Student: A methionine sits on a strand at this site, with an isoleucine nearby and basic side chains around them. The target is large ribosomal subunit protein uL24 from Moorella thermoacetica: MATPRVHVKKGDTVMVITGKDAGKKGKVLSVEPARGRVVVEGVNIVKRHTRPTQKMPQGGIIEKEAPVASSNVMLFCNKCNRPTRIGRQILADGTKTRVCKKCGEVID

The starting minibinder has 63 residues: DGYMSDEEWDAHLDRAVKKARGNIKAMVLLYKAMDAEDQKRLLRALRKYKSKEEIEEIIRRAQ

The two are predicted to dock like this:
Amino acid sequence: MATPRVHVKKGDTVMVITGKDAGKKGKVLSVEPARGRVVVEGVNIVKRHTRPTQKMPQGGIIEKEAPVASSNVMLFCNKCNRPTRIGRQILADGTKTRVCKKCGEVID
Amino acid sequence: DGYMSDEEWDAHLDRAVKKARGNIKAMVLLYKAMDAEDQKRLLRALRKYKSKEEIEEIIRRAQ
């Protein structure tokens, strides 16, 4: 069965291109391929109320990145400082790697 | 595996423009980040939804 593909991997830098976080850049923290979503550092921060504990009877508020649709982000090349496309390159040992189509920098 | 074909990339851009067509700031930021080749693709997509004057404003603000 063809699974939904996400065009980015954990560790990639991406730029958010739509929504409230448009223009933000961040590192992909995780990928949810089956749902077509990604978690990006500093993007889609939500506040969650923690449960009261004996040490903190009122609870607290934590901030955490929530998933966004992969369609809302583009791969970003830090060397070009631009959204980019992926090419593939075969290394000397035969492994395939991803490269920036604009500058050739290895993204893996 | 973290790959997007050229066709998928173009479709991805078109969907993003349609989603964000009411968000001028987002379009300014995207235009500013792109190279000249991709800027032309963005402008072509924007003409579907924006007047000439609105597009010129996006370009001006991206300077």

How do they meet?

Tutor: Every structure and outcome here is computed, with nothing measured at the bench. That methionine is target M74, covered by W9, H12 and L13 of binder helix 1. Binder A16 and L30 rest on target I17, while acidic binder residues pair with the surrounding lysines and arginines.

Student: Is the binder variant with M4N, D6W, M27L and R41Q predicted to be better?

Tutor: No, predicted far worse. Binder M4 originally leans on target H7, and D6 pairs with target K101. Binder M27 only grazes target I17, and R41 lies near the like-charged target R85. The variant cannot be placed reliably, so no new contacts explain the loss.

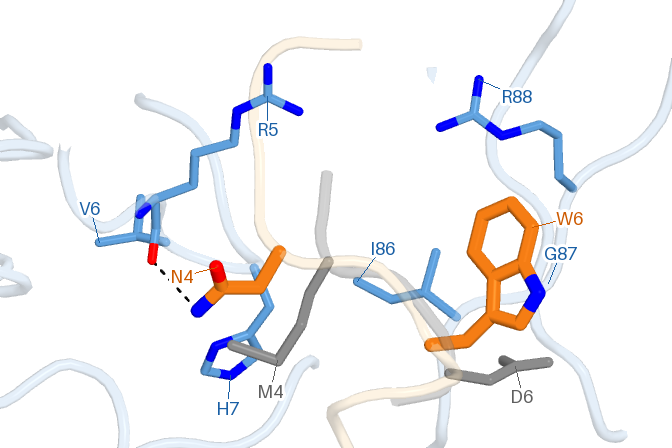
M4N and D6W near target H7 and I86, with the old binder overlaid on the new pose, old side chains gray, new ones orange and target residues blue. The close-ups each come from a single predicted structure, whose polar contacts are dashed; some don't hold up in repeat predictions, and the text doesn't count them.

Student: Would you expect W9D to destabilise the complex?

Tutor: Yes, it is likely destabilised. The tryptophan lies against target M74 and R85. Aspartate keeps R85 and adds a salt bridge to target K101, but leaves M74, as does binder H12. A charge pair apparently cannot replace that nonpolar cover.

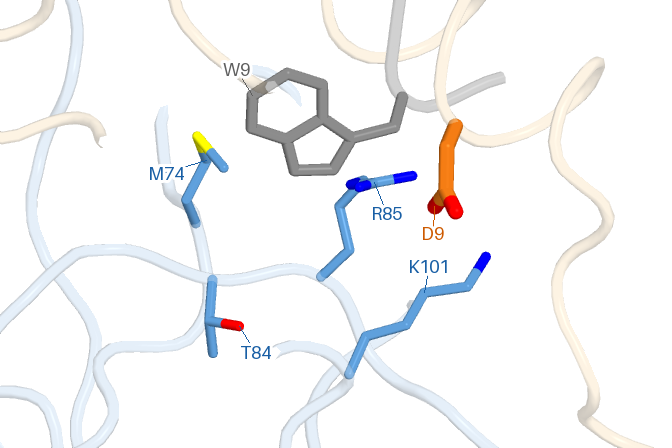
W9D beside target M74, R85 and K101.

Student: Does D35W represent a predicted improvement in binding?

Tutor: No, it comes out neither better nor worse. This loop residue trades its salt bridge with target K102 for packing on C80 and K102, and keeps R82. Binder D38 also loses its K102 pairing. The added packing may offset the losses. The start remains the incumbent, our best design so far.

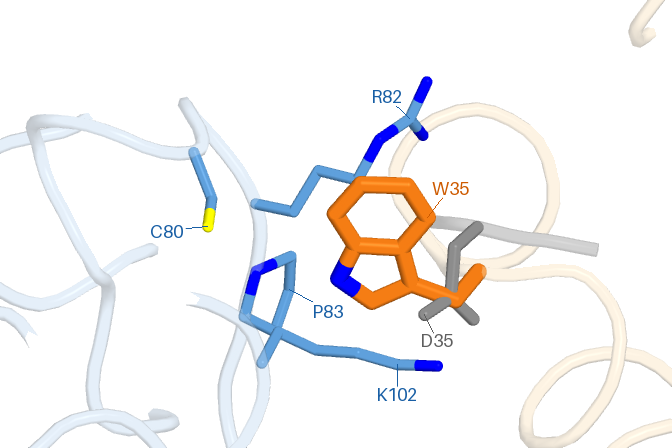
D35W beside target C80, R82 and K102.

Student: Do M4A, D6W, H12E and K19N strengthen modelled binding?

Tutor: No, predicted binding gets weaker. Glutamate 12 still touches target M74 but lacks the histidine's contact with S71 and hydrogen bond to the V73 backbone. Binder A4 and W6 reach target R85, and N19 bonds to target T18 and S71. However, the pose shifts and binder Y3 leaves target I86 and R88. No single substitution can be blamed.

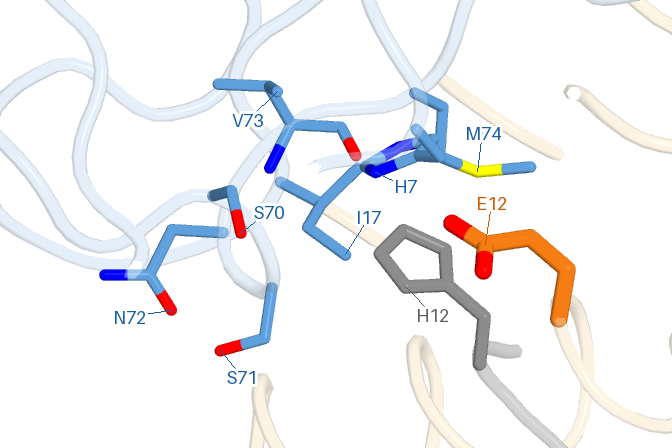
H12E beside target S71, V73 and M74.

Student: Is binding expected to get worse or better with G2L, W9Y, A36K and K50F?

Tutor: Better, most likely, and this becomes the incumbent. In the opening loop, glycine offers a backbone hydrogen bond to target R98, whereas leucine nestles against H7, V8, K9 and R98. Tyrosine 9 keeps a ring on target M74 and R85. Positions 36 and 50 make no lasting contact. The leucine is a plausible contributor, though this step does not isolate it.

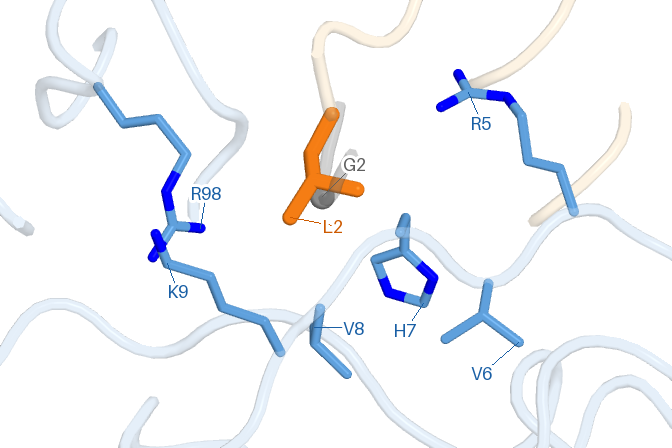
G2L beside target H7, V8, K9 and R98.

Student: Is the L2Y, E8Q, L30I and A33Y variant predicted to be the better binder?

Tutor: No, predicted far worse. Tyrosine 2 touches target V6 and H7 but gives up V8, K9 and R98, and neutral Q8 loses the salt bridge to target R5. On helix 2, I30 keeps target I17 and Y33 extends to target F76 and N81. That extra reach seemingly cannot make up for losses around the target's N-terminal loop.

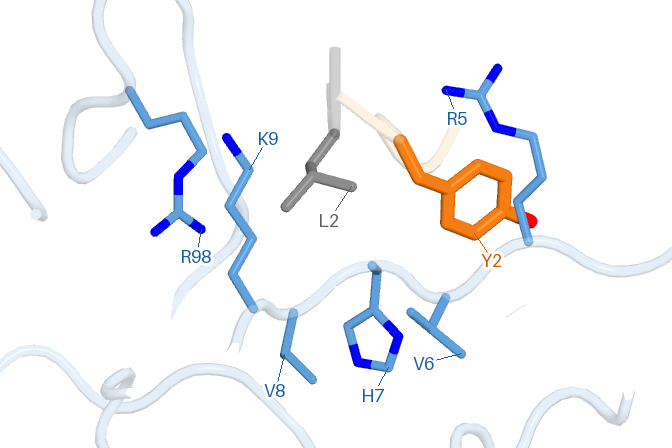
L2Y beside target V6, H7, K9 and R98.

Student: Would you expect H12M, L13F, N23D and L29V to destabilise the complex?

Tutor: No, it is likely stabilised slightly, and all four carry forward. Methionine 12 drops the hydrogen bond to target V73 but touches I17, S71 and M74. Phenylalanine 13 settles on target M74, which leucine only brushes in the preceding design. Positions 23 and 29 have little contact either way. Fuller nonpolar cover may explain the gain, although binder L2 slips off target H7, V8 and K9.

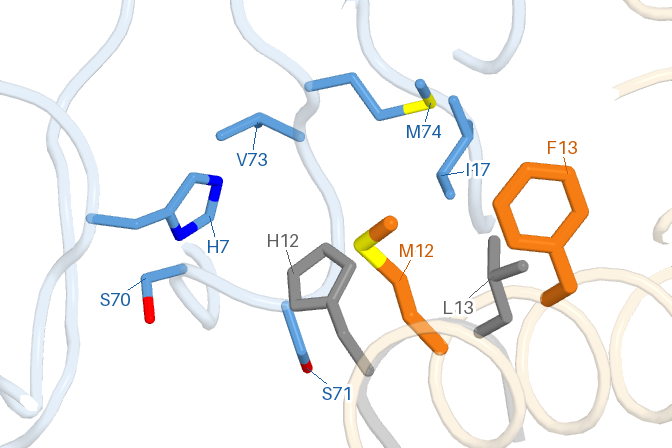
H12M and L13F beside target I17, S71 and M74.

Student: Do D6Y, M12G, A16H and M34Q represent an improvement?

Tutor: No, a large predicted regression. Tyrosine 6 replaces a salt bridge to target R85 with packing. Glycine 12 removes the methionine's contacts and may loosen helix 1. Binder H16 and Q34 form hydrogen bonds to target S71 and R82 respectively, but the binder moves and its Y9 leaves target M74. Uncovering the nonpolar patch is one plausible cause.

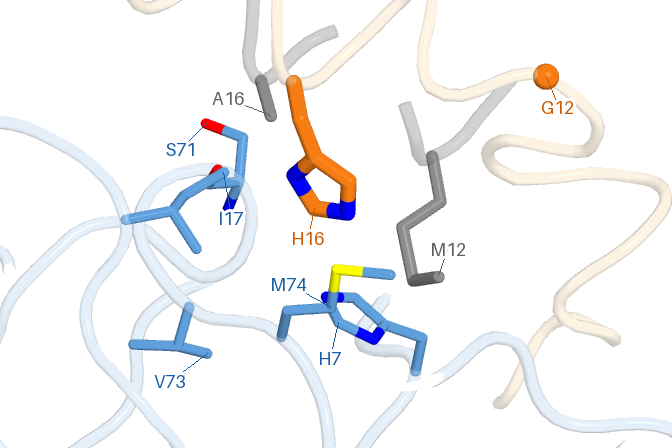
A16H and M12G near target I17, S71 and M74, with the old binder overlaid on the new pose.

Student: Do L2G, Y9W, M12K and F13L strengthen computed binding?

Tutor: No, it is predicted to get much weaker. Three substitutions restore starting residues: W9 and L13 still touch target M74, while G2 makes only glancing contacts. Lysine 12 bonds to the backbone of target S70 and V73 but abandons I17 and M74, and the pose shifts. A charge may suit this spot poorly, though the reversions could also matter.

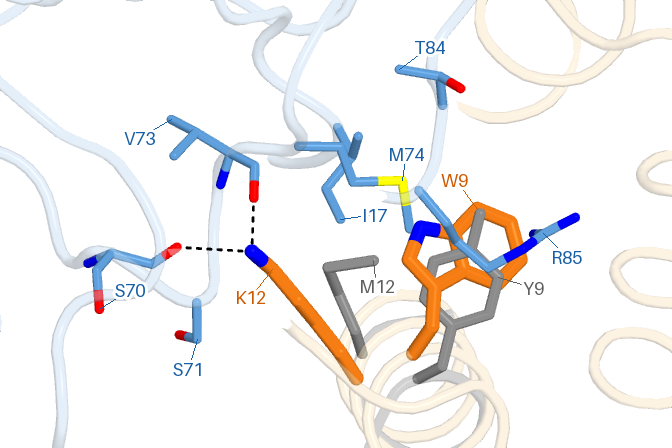
M12K and Y9W beside target I17, S70, V73 and M74.

Student: Does predicted binding get worse or better with L2P, M12V, K19Q and D35E?

Tutor: Most likely neither, so the incumbent stays. Valine 12 keeps only target S71, and binder P2, Q19 and E35 hardly reach the target. Meanwhile binder Y3 gains target V6 and H7, and binder M4 gains target S71. These may compensate, but the contacts do not fully explain the tie.

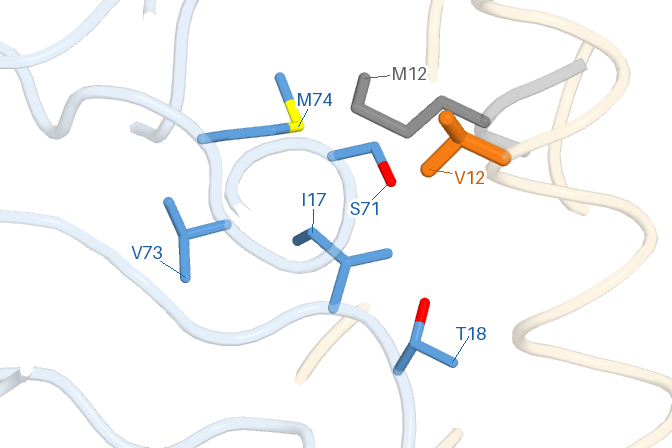
M12V beside target I17, S71 and M74.

Student: Is the L2A, M4N, L30M and D38Q variant predicted to bind better?

Tutor: No, predicted far worse. Asparagine 4 loses the packing on target H7 and the backbone bond to R85, and Q38 exchanges a salt bridge with target K102 for a bond to the P83 backbone. Binder A2 reaches target H7 and M30 adds target A22, yet the pose changes and binder Y9 comes off target M74. Weaker anchoring at positions 4 and 38 may contribute.

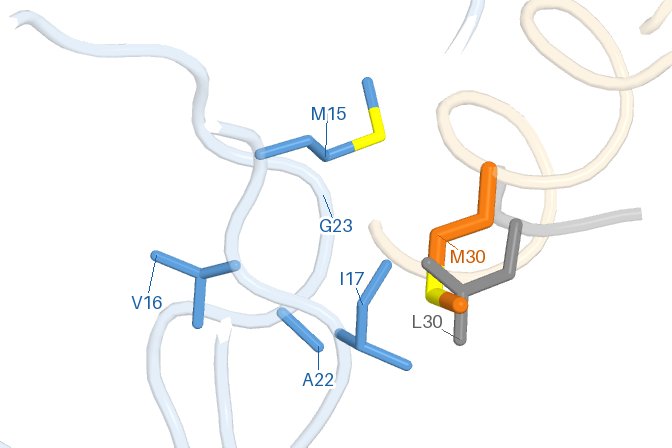
L30M beside target M15, I17 and A22.

Student: Would you expect L2Q, S5Y, A16E and M34W to destabilise the complex?

Tutor: Yes, it is likely destabilised severely. In the incumbent, little A16 fits against target I17 and T18, and the backbone of binder M34 bonds to target R82. Charge or bulk might disturb those places, but without a dependable pose for the variant, that is conjecture.

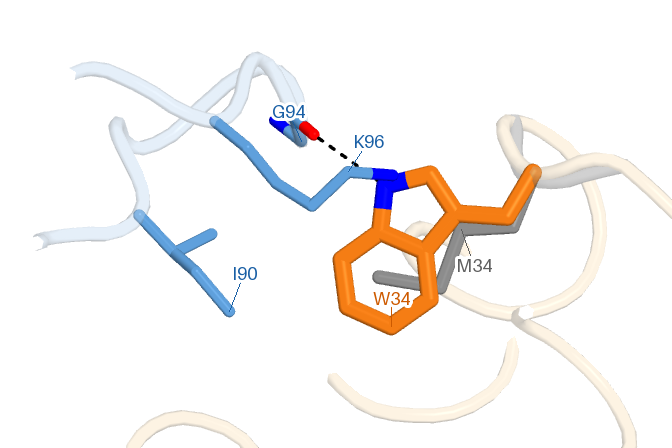
M34W with target I90, G94 and K96, the old binder overlaid on the new pose.

Student: Does the step with Y9W, A16I, R21K and D35R improve modelled binding?

Tutor: No, it is a large predicted regression. Tryptophan 9 keeps target M74 and R85, and position 21 stays off the interface. The bulkier I16 holds target I17 but loses T18, while R35 turns a salt bridge with target K102 into a meeting of like charges. The binder shifts, taking its M12 off target I17 and its F13 off target M74. Crowding and repulsion are both possible causes.

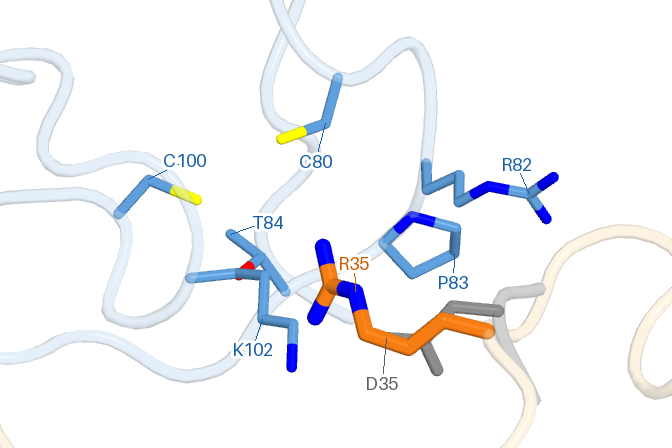
D35R beside target R82 and K102.

Student: Does M4L strengthen predicted binding?

Tutor: Yes, it is predicted to, and it becomes the incumbent. Leucine keeps the methionine's contact with target H7 and backbone bond to R85. Binder D1 gains a salt bridge to target K9, L2 regains target H7 and F13 reaches target I17, although binder M12 leaves target M74 and A33 leaves target P83. The branched side chain may seat the loop better, but its own contacts do not show why.

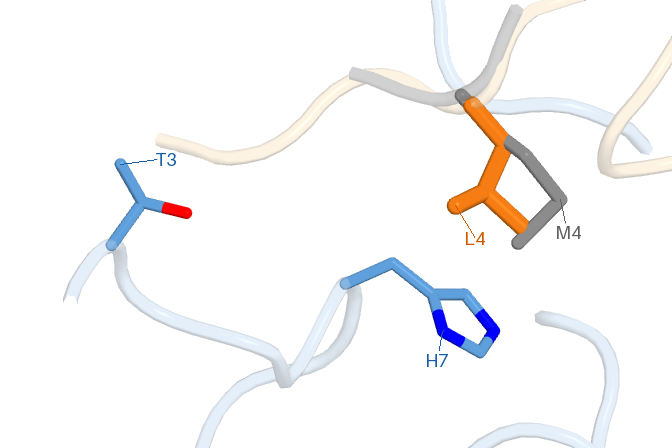
M4L beside target T3 and H7.

Student: Which design is best overall?

Tutor: That one, with a confidently modelled interface and far better predicted binding than the start. It carries G2L, M4L, W9Y, H12M, L13F, N23D, L29V, A36K and K50F: DLYLSDEEYDAMFDRAVKKARGDIKAMVVLYKAMDKEDQKRLLRALRKYFSKEEIEEIIRRAQ

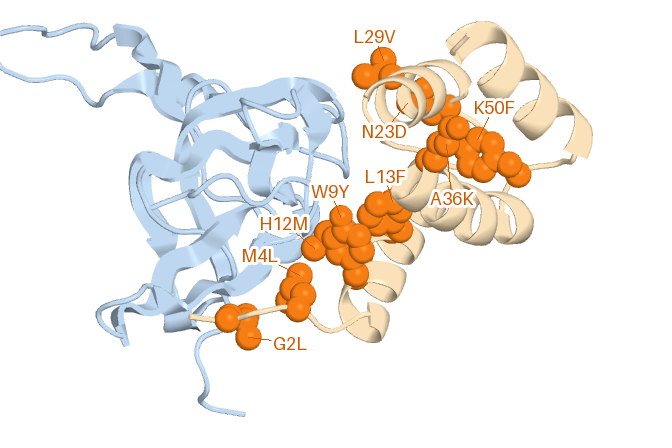
The final complex, with the target pale blue, the binder pale orange and side chains that differ from the start as orange spheres.

Student: So what does this target want from a binder?

Tutor: The predictions favor nonpolar cover over target M74 and I17, supplied by an aromatic ring at binder position 9, with M12, F13, a small A16 and L30. They also favor leucines at binder positions 2 and 4 against target H7, and acids at the rim, where binder D6 meets target R85 and binder D35 and D38 meet target K102.

Single substitutions give the clearest lessons: leucine outdoes methionine at 4, aspartate is worth avoiding at 9, and 35 tolerates tryptophan, so its salt bridge seems dispensable. More tentatively, because they come in groups, the predictions disfavor charge or glycine at 12, larger residues at 16, asparagine at 4 and arginine at 35.